Mutations in a minibinder against a Nocardia DUF6968 protein

The target is a DUF6968 domain-containing protein from Nocardia, or possibly one domain of it.

Target sequence: MTEPLIDFKRDVGPFGDPVATRELTSEVHGGPVIVAVGKPRPHPSLERTWFCPWRIEGIEDQPISGSPGVGIDGWQALDAAMEIAGAALQGSGHPVNFHGGPPGIRGMSSD

Starting binder sequence: DYEELLEEAEEIAKDGEIDEETYDKFLYIFNKLLAVAAEKGILEKTEGKFERLFYIARRKYEDYQQ

Predicted complex (target, then binder):
Amino acid sequence: MTEPLIDFKRDVGPFGDPVATRELTSEVHGGPVIVAVGKPRPHPSLERTWFCPWRIEGIEDQPISGSPGVGIDGWQALDAAMEIAGAALQGSGHPVNFHGGPPGIRGMSSD
Amino acid sequence: DYEELLEEAEEIAKDGEIDEETYDKFLYIFNKLLAVAAEKGILEKTEGKFERLFYIARRKYEDYQQ
Repeated sequence: MTEPLIDFKRDVGPFGDPVATRELTSEVHGGPVIVAVGKPRPHPSLERTWFCPWRIEGIEDQPISGSPGVGIDGWQALDAAMEIAGAALQGSGHPVNFHGGPPGIRGMSSD
Repeated sequence: DYEELLEEAEEIAKDGEIDEETYDKFLYIFNKLLAVAAEKGILEKTEGKFERLFYIARRKYEDYQQ
């Protein structure tokens, strides 16, 4: 039986230490909602294929995560991860603010 | 818009040849598809489909590079 060449959970690996975070305030519970991206990493065997993990803490009991940002290099993967994380936060419907103002996260609509 | 992005990504992956420019275009569309799926809350449900779609495109790109 042949293992798949692409398996996001396997190939991304553990989140590790975040490369960047933004701490937002929940308008529901008043505490922190933390959006983070991890280190972009190359696929172990495929050239020009990079993955960048993301996660959101503070909305559910477990962090929200999912399919990584994907890129030909780490820059593209990171950029995509930030957008996907923002879209996930938007889709959660959980209202947040950044110091009382807009969240300022890529992938979220300000309108 | 999800359906349009998915259809576009699938069309590119089904195309006969994926050169550098087409692979770059595919990745752009693919990341938009992931973002829309995340916004709709279906990313976990659709992860397997997205993995296979990426694999198909990647294989064609590798064939181009031979």

All structures and binding effects are computed predictions, not measurements.

In trial 1, the L34→I mutant looks like an improvement in predicted binding. Both side chains sit on binder helix 2 against target S67 and I84, so local contacts do not explain the gain. Elsewhere, binder Y23 gains a hydrogen bond to the target R48 backbone and packing against target I72. This becomes the working design.

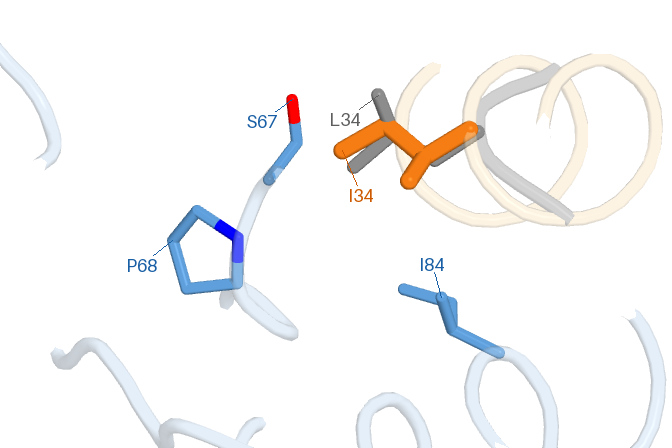
L34→I beside target S67, P68 and I84, with the old side chain gray, the new one orange and target residues blue. Throughout, dashed lines are the polar contacts of just the one model drawn; the text goes by what most predictions agree on, which may be fewer bonds.

Trial 2, Y55→F + E62→Q, is predicted to be neutral. On helix 3, phenylalanine keeps the contact with target L5 and adds I6, suggesting that the tyrosine hydroxyl is dispensable. Binder residue 62 only grazes target L46 either way. Neither mutation is kept.

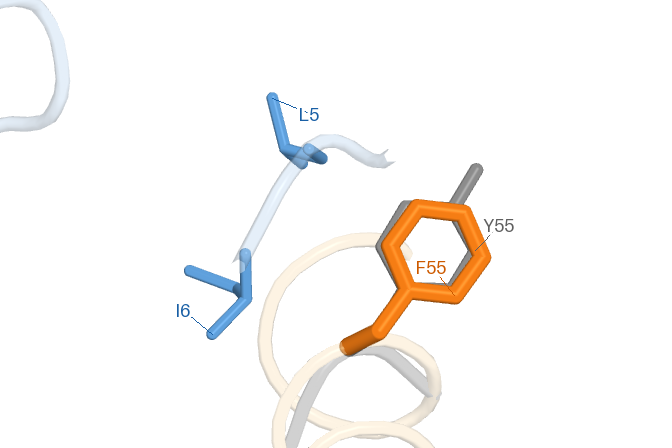
Y55→F beside target L5 and I6.

In trial 3, modeling suggests that F54→A + E62→R greatly loosens binding, and the pair is discarded. No reliable complex emerges. Binder F54 had nestled among target I6, T49, F51 and V70, whereas binder E62 was peripheral, so removing the ring from this largely hydrophobic patch is the likelier cause.

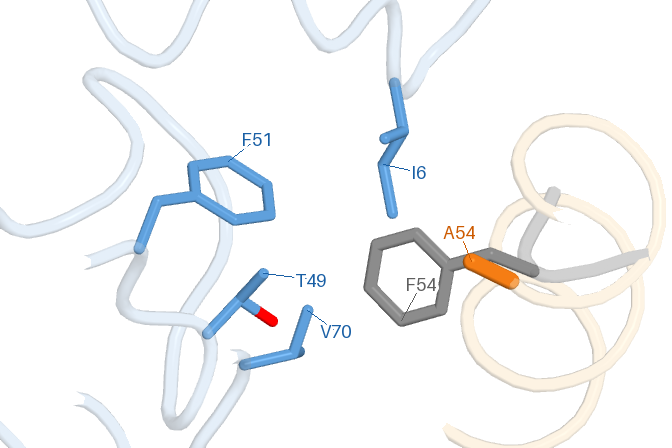
F54→A among target I6, T49, F51 and V70.

Trial 4, I34→Y + F54→I + R58→Y + E62→D, is likely a large setback and is rejected. The binder cannot be placed with confidence. The mutations remove both its F54 ring and its R58 side chain, which hydrogen-bonded to target T49 and the target E47 backbone, but their effects cannot be separated.

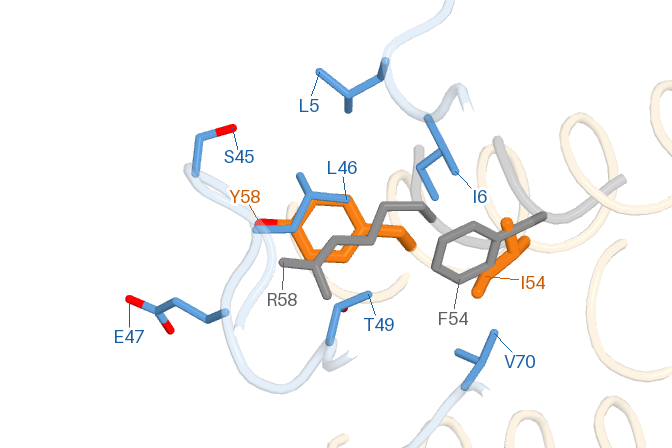
R58→Y + F54→I near target I6, L46, E47, T49 and V70.

With L27→K + F54→I in trial 5, the design is expected to bind far more weakly, and it is dropped. Its position on the target is again uncertain. Binder L27 had rested on target G71 and I72, so a charge on that nonpolar surface may compound the loss of the ring.

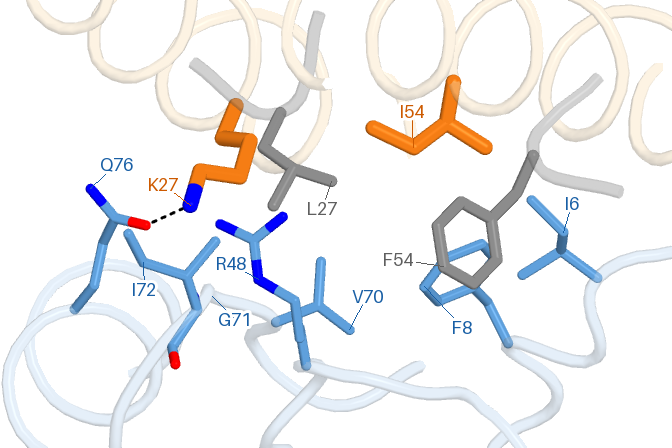
L27→K + F54→I near target I6, F8, V70, G71 and I72.

In trial 6, the D24→Y + E39→R mutant looks like a step forward in the model. On helix 2, Y24 trades a salt bridge with target R48 for packing against I72 and Q76. Binder R39 still lies against target A87 and Q90, and now hydrogen-bonds to Q90 and the G107 backbone. Either the broad ring or arginine's long-reaching donors could account for the gain. Both mutations are kept.

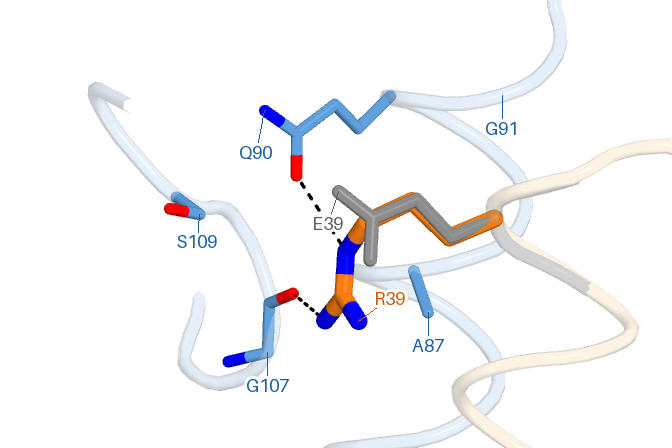
E39→R beside target A87, Q90 and G107.

Trial 7, Y28→R + E51→S + R58→A + Q65→L, is computed to be neutral and is not adopted. The shortened binder residues 51 and 58 lose their hydrogen bonds but still touch target F8 and L46, respectively. Relief of repulsion between binder E51 and target D7 may offset the losses. Binder residues 28 and 65 remain marginal.

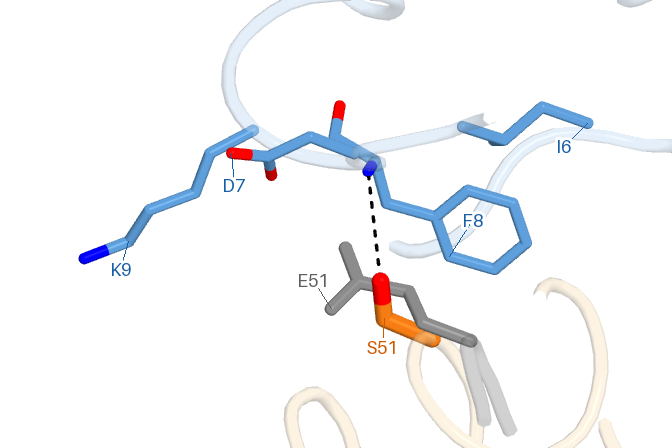
E51→S beside target I6, D7, F8 and K9.

In trial 8, the modeled complex suggests that Y61→L + E62→Q leaves binding about the same. Leucine gives up the ring's contact with target R48, which therefore seems dispensable, and glutamine only brushes target L46. The working design stands.

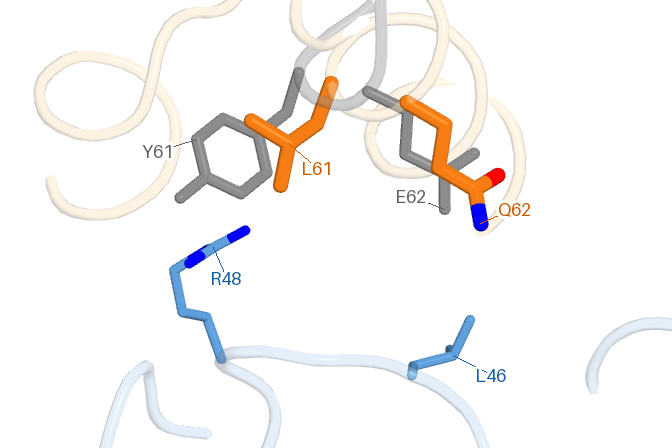
Y61→L + E62→Q beside target L46 and R48.

Trial 9, I29→V + Y55→S, is likely an improvement. Binder residue 29 has no persistent target contact in either form. Serine still touches target L5 and adds hydrogen bonds to the L5 and I6 backbone. A small polar group may suit this loop, although an indirect effect of valine cannot be excluded. Both mutations are carried forward.

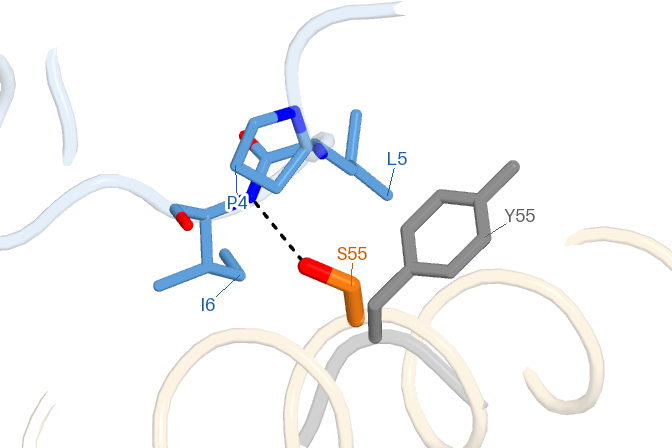
Y55→S beside target P4, L5 and I6.

With E47→R + Q65→L in trial 10, predicted binding ends up much like that of the working design, which is retained. Binder residue 47 loses its salt bridge with target K9 and most contact with F8, suggesting that neither is essential. Binder L65 makes no lasting contact.

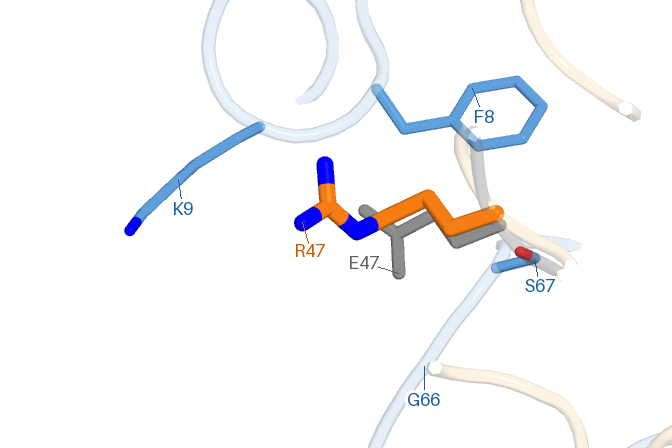
Binder E47→R near target F8, K9 and S67.

In trial 11, the E20→D + A38→R mutant looks like a step backward in the model and is discarded. The shorter D20 loses the salt bridge with target R48. Binder R38 reaches target W54, S65 and S67, but binder F30 and N31 lose their packing against target V70. The bulky arginine may shift helix 2, though neither mutation is tested alone.

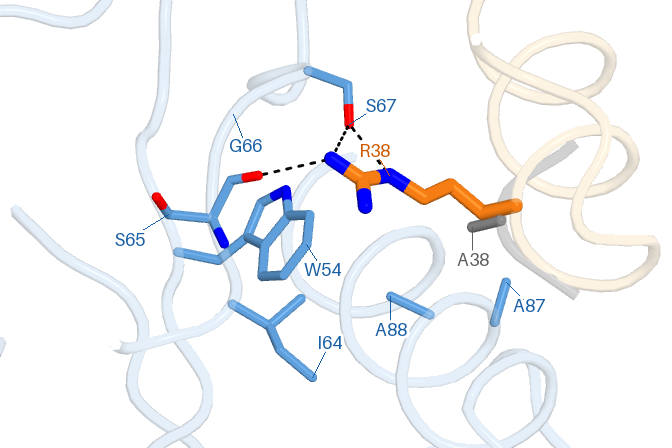
A38→R among target W54, S65, S67, A87 and A88.

Trial 12, E20→D + E47→R + S55→A + Y61→F, is predicted to be neutral and is not kept. Here binder D20 retains the salt bridge with target R48, and binder F61 also touches that arginine. Binder R47 approaches the like-charged target K9, while alanine forfeits serine's hydrogen bonds, which casts doubt on their importance in trial 9.

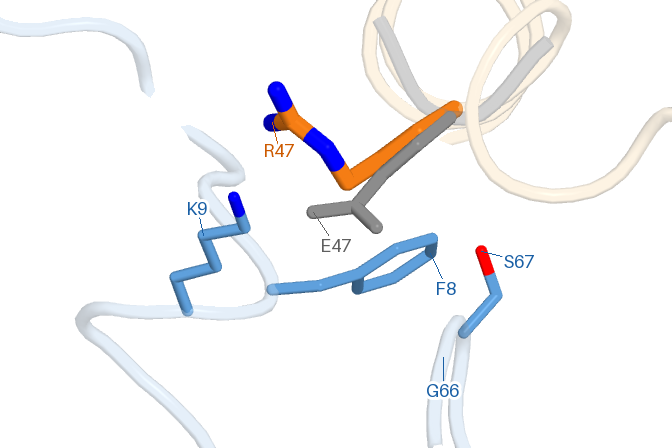
Binder E47→R beside target F8, K9, G66 and S67.

In trial 13, modeling suggests that E62→Q alone has little effect on binding. Acid and amide both merely skim target L46, consistent with charge mattering little at this edge. The working design is unchanged.

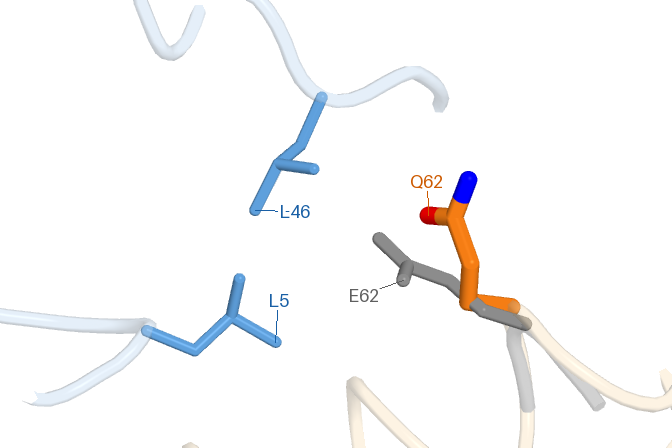
E62→Q near target L5 and L46.

Trial 14, L43→E, is likely a setback and is rejected. Leucine, early in helix 3, lies against target W54, whereas glutamate scarcely reaches it. A carboxylate is presumably a poor substitute for a hydrophobic side chain beside this ring.

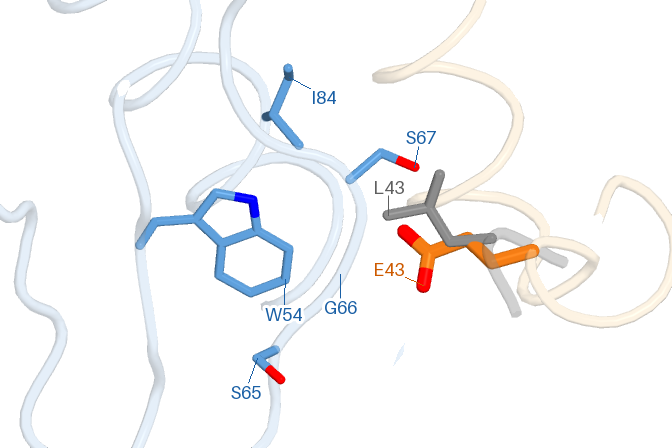
L43→E near target W54, S65 and G66.

With Y23→F in trial 15, the design becomes a weaker predicted binder, so tyrosine stays. Removing the hydroxyl eliminates a hydrogen bond to target T49, and the ring also loses its packing against R48 and I72. The hydroxyl probably helps hold the ring in place.

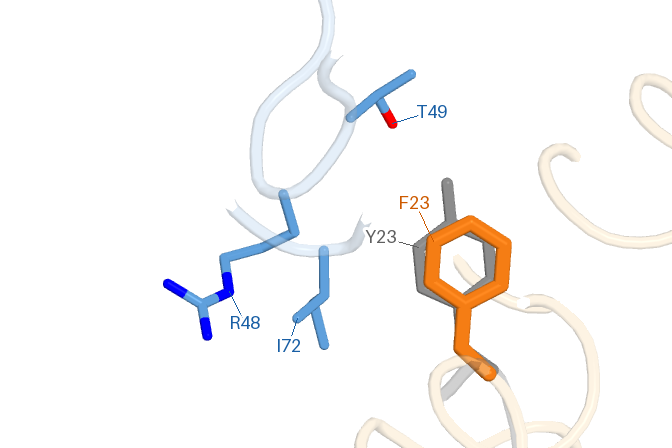
Y23→F beside target R48, T49 and I72.

In trial 16, the Y23→H + K32→L mutant looks worse in the model and is dropped. Histidine touches target I72 and hydrogen-bonds to the R48 backbone but, like phenylalanine, lacks the bond to T49. Leucine gives up the salt bridge with target E83. Either loss could contribute.

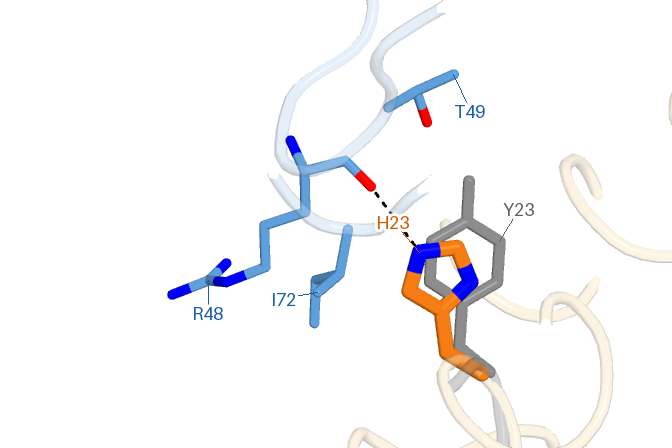
Y23→H beside target R48, T49 and I72.

Trial 17, I34→L + G41→K + S55→E + Q65→L, is a predicted gain for binding. Binder residue 34 reverts to leucine with the same partners, and K41, in the binder's loop, newly reaches target G91. Binder E55 keeps the hydrogen bond to the target L5 backbone, while binder R52 takes over the one to target I6. Binder L65 has no stable contact. The broader footprint may help, but no single mutation can be credited. All four enter the working design.

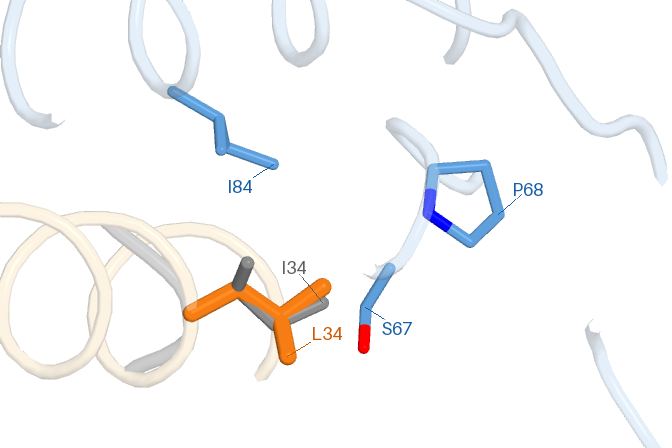
I34→L beside target S67, P68 and I84.

In trial 18, the modeled complex suggests that L27→K + L43→Y + F54→L + Y61→I greatly weakens binding, and the set is rejected. Lysine exchanges packing against target G71 and I72 for backbone hydrogen bonds. Binder residues 43, 54 and 61 lose target S67, F51 and R48, respectively, and binder Y23 loses its bond to target T49. As in trial 5, the added charge and missing F54 ring are plausible causes.

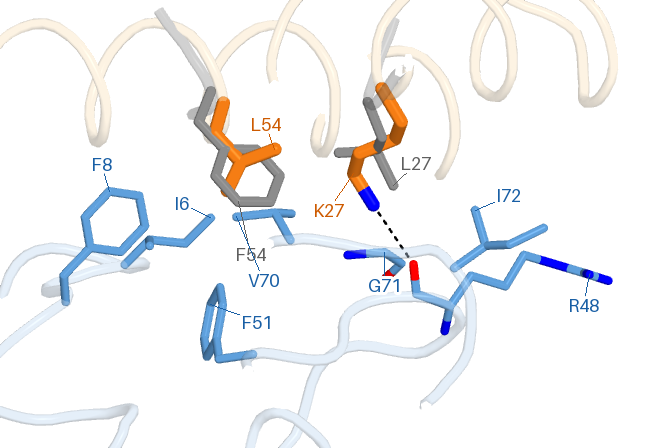
F54→L + L27→K among target I6, F8, F51, V70, G71 and I72.

The best design is that of trial 17, which carries D24→Y + I29→V + E39→R + G41→K + Y55→E + Q65→L relative to the start. It is predicted to bind far better than the starting design, with a confidently modeled interface.

Final binder sequence: DYEELLEEAEEIAKDGEIDEETYYKFLYVFNKLLAVAARKKILEKTEGKFERLFEIARRKYEDYLQ

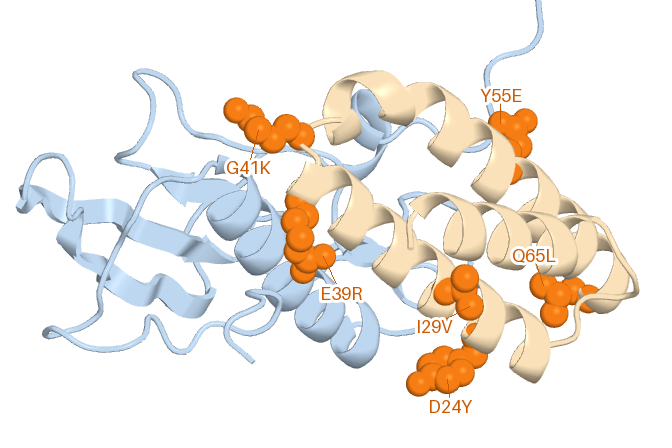
The final complex, with the target pale blue, the binder pale orange and side chains that differ from the start as orange spheres.

The predictions favor a hydrophobic center built from binder helices 2 and 3, with L27, F30 and F54 covering target I6, F8 and V70 to I72. They also favor leucine or isoleucine at binder position 34, leucine at 43, and tyrosine at 23, whose hydroxyl reaches target T49. Around this center, gains accompany binder Y24, R39, K41 and a hydrogen-bonding serine or glutamate at 55, although each arrives alongside other mutations. Binder positions 47, 61, 62 and 65 appear tolerant.

The predictions disfavor removing the binder's Y23 hydroxyl or placing an acid at 43 and, on the evidence of combined mutations only, lysine at 27 or a bulky arginine at 38. Every variant lacking binder F54 fares far worse, even with an aliphatic replacement, so although that change is never isolated, the predictions favor keeping the aromatic ring.